A methionine on a helix near the end of the target's chain sits at the heart of this binding site, with greasy neighbors on one side and a run of acidic residues on the other. The target is thioredoxin domain-containing protein 17 from Penaeus, and its partner is a helical minibinder of 63 residues.

Target sequence: MVQKIAVEGFDAFVEAVEPFKASGKPVFVLFSGSKTSGGVSWCPDCVTAEPVVKGAVDKAAPEDAVFIYVGVGGRDFWKDPNCVFRTDARTKLKSVPTLMKYGTAQRLEEEQCAKADMVEMLFEDA

Starting binder: MEESDVIRLVREFAGQGYSVWNIFMMMWDIIKANVDDATADRHMKVAVKVLRQVMEERRRANQ

The two are predicted to dock like this:
Amino acid sequence: MVQKIAVEGFDAFVEAVEPFKASGKPVFVLFSGSKTSGGVSWCPDCVTAEPVVKGAVDKAAPEDAVFIYVGVGGRDFWKDPNCVFRTDARTKLKSVPTLMKYGTAQRLEEEQCAKADMVEMLFEDA
Amino acid sequence: MEESDVIRLVREFAGQGYSVWNIFMMMWDIIKANVDDATADRHMKVAVKVLRQVMEERRRANQ
């Protein structure tokens, strides 16, 4: 069973990946626009992508994988070009949603995250 | 661009030694530039199928 973690914000993201950095386990991170008080992300593409990614995790991710969901903050925070998710070397995000194999250059962005075959390819990795 | 073109290109790139992930991302760019969204979805499914064959072939070659 794939281990699943949900956190909010950059500091929590850093803390969430830290235990796995020397573990040899594949770590996959979905960065999504944070949920508003209604429980729905401000990012429509993220709303579309989330069920596709979560379904693909169960179907295609290695059993020892770690899947981390990260809310990147509110829309205004994300839109700031100095947003830490855009500038930090570990993330360097250009858009949300972004699904990455943490520690590698392999990532899917925007509409790609809503395409099950593409998401499964990232999890299956050659 | 036809499905047969997708198969041919994946196989050509694989023969040149590109990684499966790099071929996958190159095919996304090529397909999105050449066909409408509905056809792109179908062509990407074909590309993934051929790439899975390439992965298995490379795995067997390394045994």

Every structure and every effect on binding here is a computed prediction, with nothing measured.

That methionine is the target's M121, and the binder's second and third helices surround it with W21, F24, V48 and L51. All target residues discussed are numbered above 100, so lower numbers always belong to the binder. Each round makes substitutions in the parent, meaning the best design so far.

## Round 1: Position 55

Does M to R at position 55 reduce the binder's affinity for the target?

Prediction: No, affinity seems to increase, and this variant becomes the parent.

On the binder's third helix, M55 rests against the target's last residue, A126. Arginine instead forms a salt bridge with E124. A long, positively charged side chain plausibly suits this acidic tail better than a neutral one.

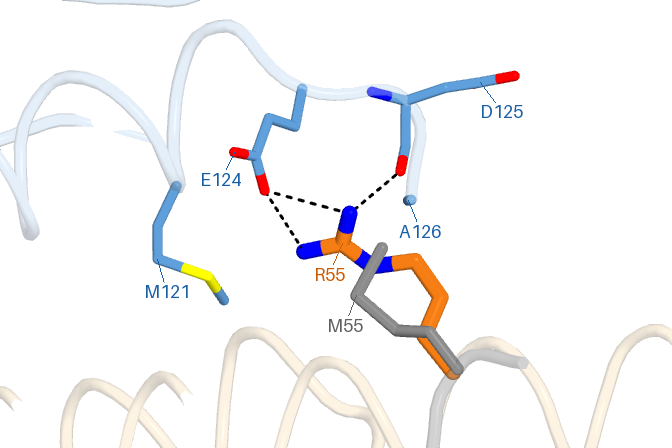
M to R at position 55, with the old side chain in gray, the new one in orange, and target residues M121, E124, D125 and A126 in blue. Dashes in these pictures mark polar contacts in a single prediction; the text follows the consensus of the predictions, so the two can differ.

## Round 2: Positions 51 and 52

Where does a variant with L to P at position 51 and R to F at position 52 land relative to the parent?

Prediction: Far below it.

Proline loses leucine's contact with M121. Phenylalanine lies against M121 and D125 but gives up arginine's salt bridges to E120 and E124. Despite new packing elsewhere, the bridges from K45 and R55 also disappear. Either proline's tendency to break helices or the lost charge could be responsible.

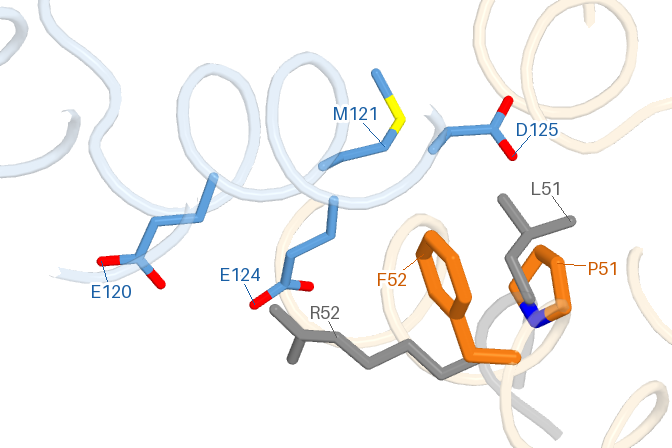
L to P at position 51 and R to F at position 52, with target residues E120, M121, E124 and D125.

## Round 3: Positions 51 and 55

Does a variant with L to I at position 51 and R to A at position 55 outperform the parent at binding?

Prediction: No, it underperforms by a wide margin.

Isoleucine still meets M121, while alanine cannot replace the salt bridge to E124. Losing that bridge probably hurts, given round 1, but isoleucine is less comfortable in a helix than leucine and may share the blame.

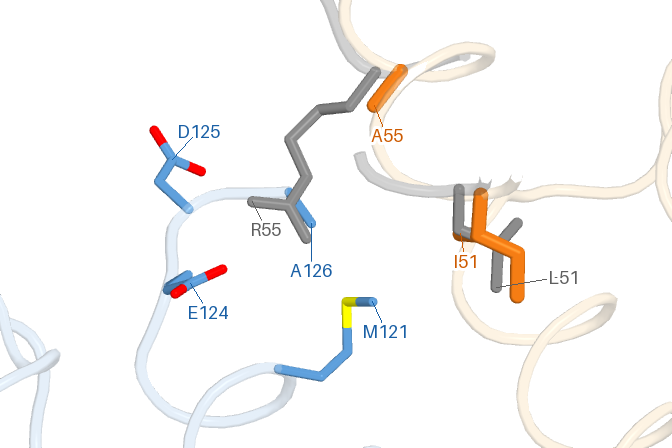
L to I at position 51 and R to A at position 55, with target residues M121, E124, D125 and A126.

## Round 4: Position 51

If L to M at position 51 goes into the binder, is the complex more or less stable?

Prediction: Much less stable.

Methionine touches M121 just as leucine does, and F24 even gains a contact with L108. The contacts do not explain so large a drop.

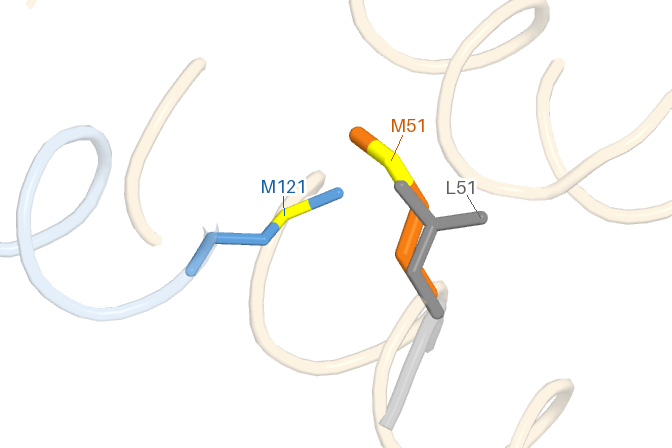
L to M at position 51, with the target's M121.

## Round 5: Position 21

Does W to A at position 21 improve the binder's affinity?

Prediction: No, affinity drops sharply.

From the second helix, W21 spreads across the target's Q106, L108, M121 and L122. With alanine, the binder can no longer be placed reliably on the target. This suggests that the broad tryptophan ring is an anchor that a methyl group cannot replace.

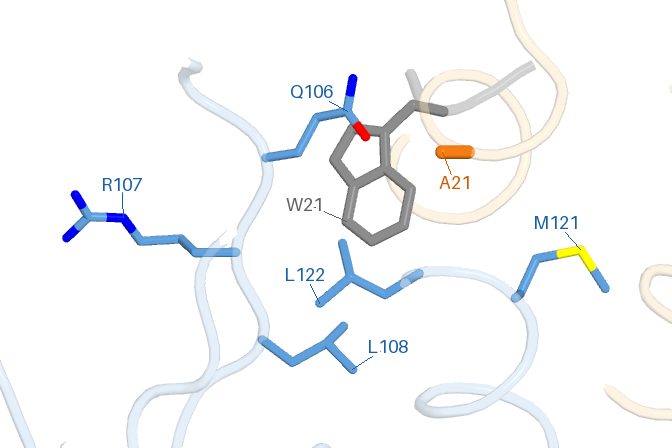
W to A at position 21, with target residues Q106, R107, L108, M121 and L122.

## Round 6: Position 21

Does W to E at position 21 weaken binding?

Prediction: Yes, affinity seems to fall steeply.

Again, no trustworthy arrangement of the complex emerges. Glutamate reaches farther than alanine, but it also lacks the ring, and its charge is probably a poor match for this largely greasy patch.

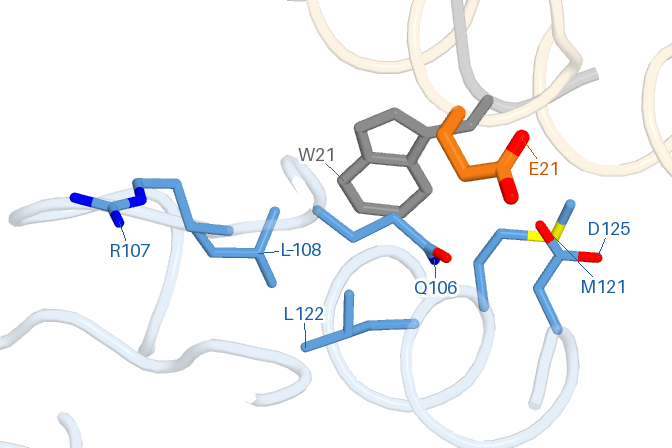
W to E at position 21, with target residues including Q106, L108, M121 and L122.

## Round 7: Positions 2 and 24

Where do E to K at position 2 and F to M at position 24 place the binder relative to the parent?

Prediction: Far above it, and both substitutions carry forward.

Position 2, in a loop, makes no lasting target contact either way. On the second helix, M24 keeps phenylalanine's contacts with M118 and M121. Around it, M25 now meets L108, M44 meets M118, and V48 meets D117. A flexible side chain may let the helices settle more snugly than a rigid ring does, though neither substitution is tested alone.

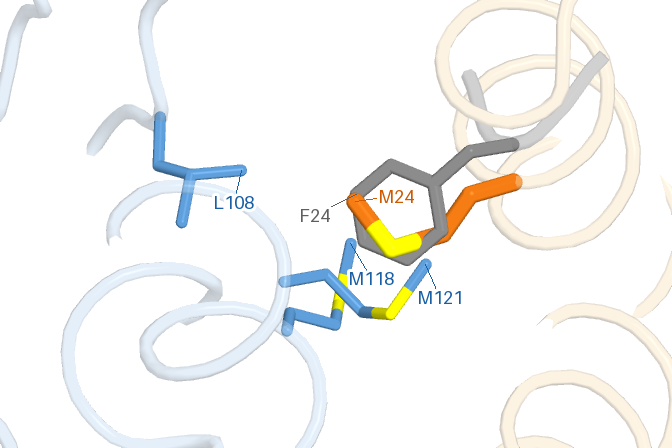
F to M at position 24, with target residues L108, M118 and M121.

## Round 8: Position 51

Does the variant with L to K at position 51 bind better than the parent?

Prediction: No, it does far worse.

In this parent, L51 only grazes M121. Lysine lies against M121 and adds salt bridges to E124 and D125, but M24 loses M118, and V48 and R52 lose M121. The new charge pairs apparently cannot make up for disturbed packing at the center.

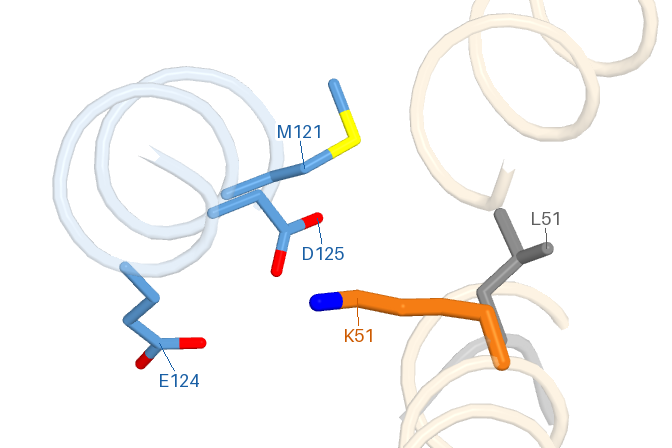
L to K at position 51, with target residues M121, E124 and D125.

## Round 9: Position 61

With A to R at position 61, is the complex more or less stable?

Prediction: About equally stable, so the parent stays.

Near the end of the third helix, neither side chain holds a contact with the target, which likely leaves the added charge with little to do.

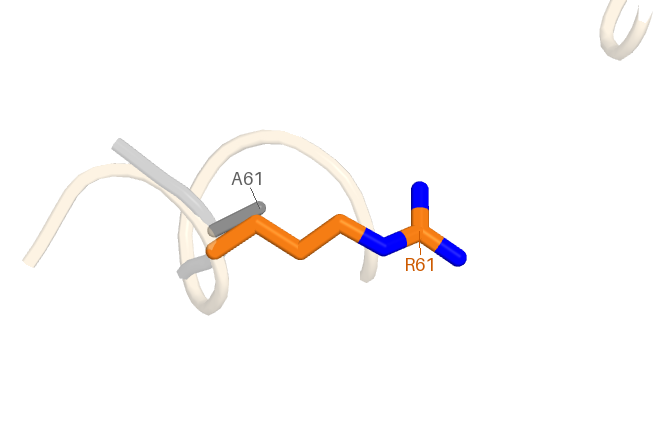
A to R at position 61, with no target residue close enough to draw.

## Round 10: Positions 21 and 24

Do W to Y at position 21 and M to I at position 24 improve affinity?

Prediction: No, affinity drops a long way.

Tyrosine keeps Q106 and hydrogen-bonds to the backbone of R107, but loses tryptophan's contacts with L108 and L122. Isoleucine retains M118 and M121, while neighboring M25 loses L108. Poorer coverage of the target's leucines is a plausible cause, although the substitutions' effects cannot be separated.

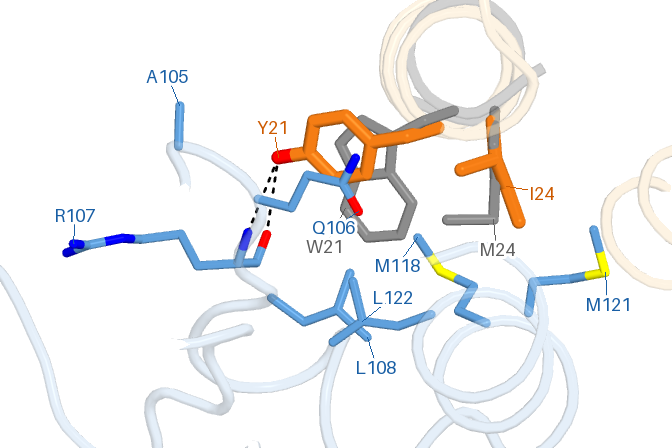
W to Y at position 21 and M to I at position 24, with target residues including Q106, R107, L108, M118, M121 and L122.

## Round 11: Position 24

Does M to H at position 24 reduce affinity?

Prediction: Yes, affinity seems to decrease.

Histidine still touches M118 and M121, while W21 gains a contact with M121 and R52 loses one. A stiff, polar ring probably suits the target's methionines less well than a pliable, nonpolar chain.

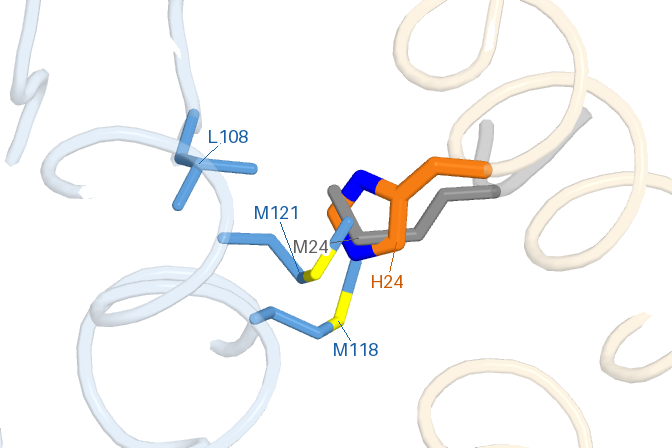
M to H at position 24, with target residues L108, M118 and M121.

## Round 12: Position 20

Where does V to L at position 20 leave the binder relative to the parent?

Prediction: On par, and the substitution is not kept.

On the second helix, V20 just brushes M121. Leucine makes similarly faint contact with M121 and A126, while R52 slips off M121. The extra bulk appears to buy little.

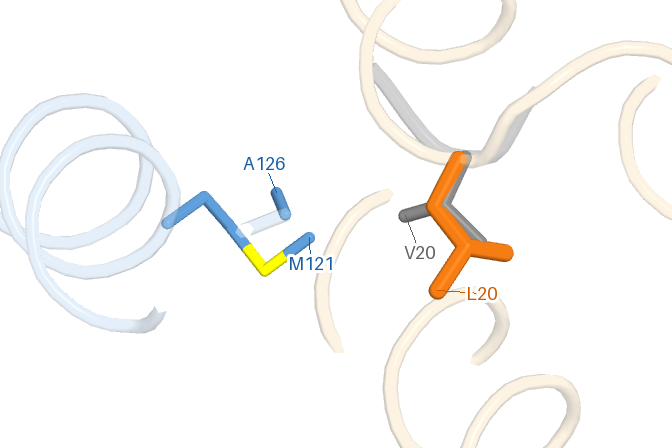
V to L at position 20, with target residues M121 and A126.

## Round 13: Position 4

Does the variant with S to K at position 4 outperform the parent at binding?

Prediction: No, they perform alike, and the parent stands.

Position 4 lies on the first helix, where neither serine nor lysine engages the target. As in round 9, positive charge without a partner seems to add nothing.

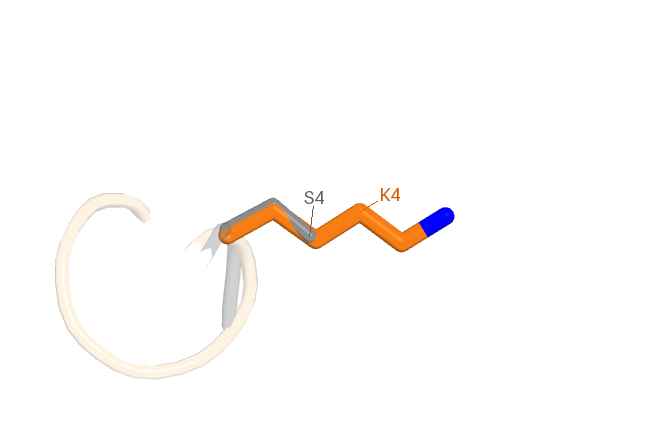
S to K at position 4, with no target residue near enough to show.

## Round 14: Positions 45 and 51

If K to L at position 45 and L to K at position 51 go in together, is the complex more or less stable?

Prediction: Far less stable.

On the third helix, K45's salt bridge to D117 gives way to a glancing touch from leucine. K51 settles against M121, while M25 loses L108 and R52 loses M121. Lysine at 51 is already costly alone, so the bridge's own worth remains unclear.

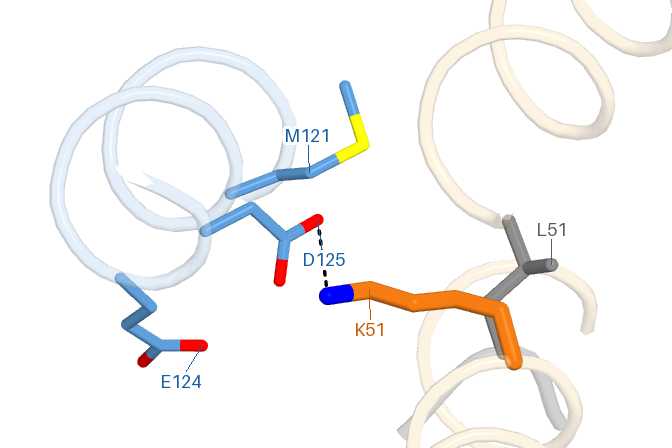
L to K at position 51, with target residues M121, E124 and D125.

## Round 15: Position 25

Can M to R at position 25 improve the binder's affinity?

Prediction: No, affinity drops heavily.

On the second helix, M25 leans on the target's L108. Arginine trades that contact for hydrogen bonds to Q112 and the backbone of R107. These probably fail to repay the lost nonpolar contact and the cost of drawing a charge out of water.

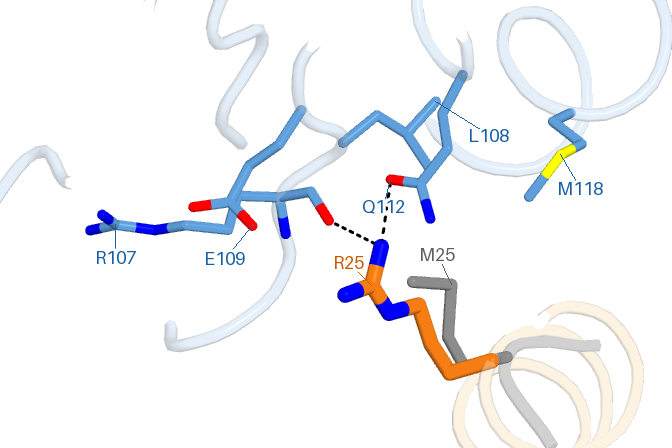
M to R at position 25, with target residues R107, L108, E109, Q112 and M118.

## Round 16: Position 44

Does M to V at position 44 lower affinity?

Prediction: No, affinity seems steady, and the parent is retained.

From the third helix, valine reaches M118 as methionine does, although R52 loses its contact with M121. A smaller nonpolar side chain appears sufficient here.

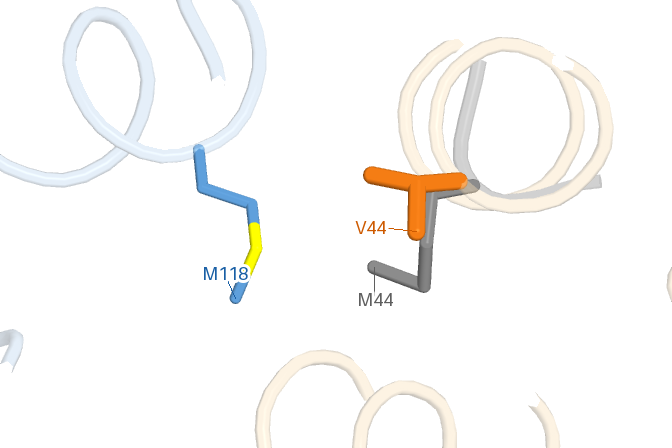
M to V at position 44, with the target's M118.

## Round 17: Position 51

Where does the variant with L to D at position 51 land relative to the parent?

Prediction: Far below it.

Leucine only skims M121, yet with aspartate the binder has no dependable placement on the target. Since methionine and lysine also fare badly, leucine's particular shape may support the binder's own helices, something its target contacts cannot confirm.

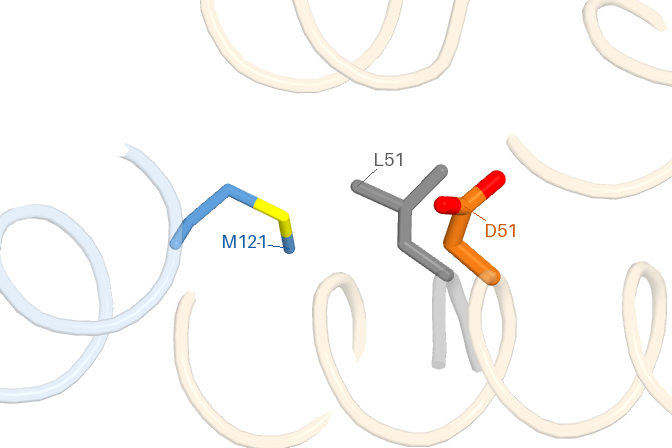
L to D at position 51, with the target's M121.

## What this target wants

The best design is the one from round 7, predicted to bind far better than the start. It carries E to K at position 2, F to M at position 24 and M to R at position 55.

Final binder: MKESDVIRLVREFAGQGYSVWNIMMMMWDIIKANVDDATADRHMKVAVKVLRQVREERRRANQ

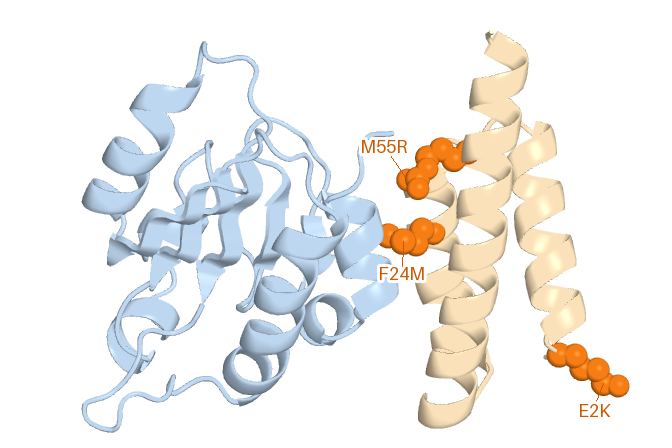
The final complex, with the target in pale blue, the binder in pale orange, and side chains that differ from the start as orange spheres.

The predictions favor a nonpolar center. Tryptophan at 21 covers the target's Q106, L108 and L122, with methionine at 25 also on L108. Flexible methionine appears to suit position 24, against M118 and M121, though its gain comes paired with lysine at 2. Position 44 accepts methionine or valine against M118. The binder's W28 and V48, never varied, complete this surface.

Around that center, the favored design matches the target's charges: R55 pairs with E124, R52 with E120 and E124, K45 with D117, K32 with E111, and D41 with K115. Of these, only arginine at 55 is tested on its own. Adding positive charge away from the interface, at 4 or 61, makes little predicted difference.

The predictions argue against shrinking W21, putting polar or charged side chains at 21, 24 or 25, and replacing leucine at 51, however light its contact looks. New salt bridges and hydrogen bonds appear worthwhile only when the nonpolar packing survives.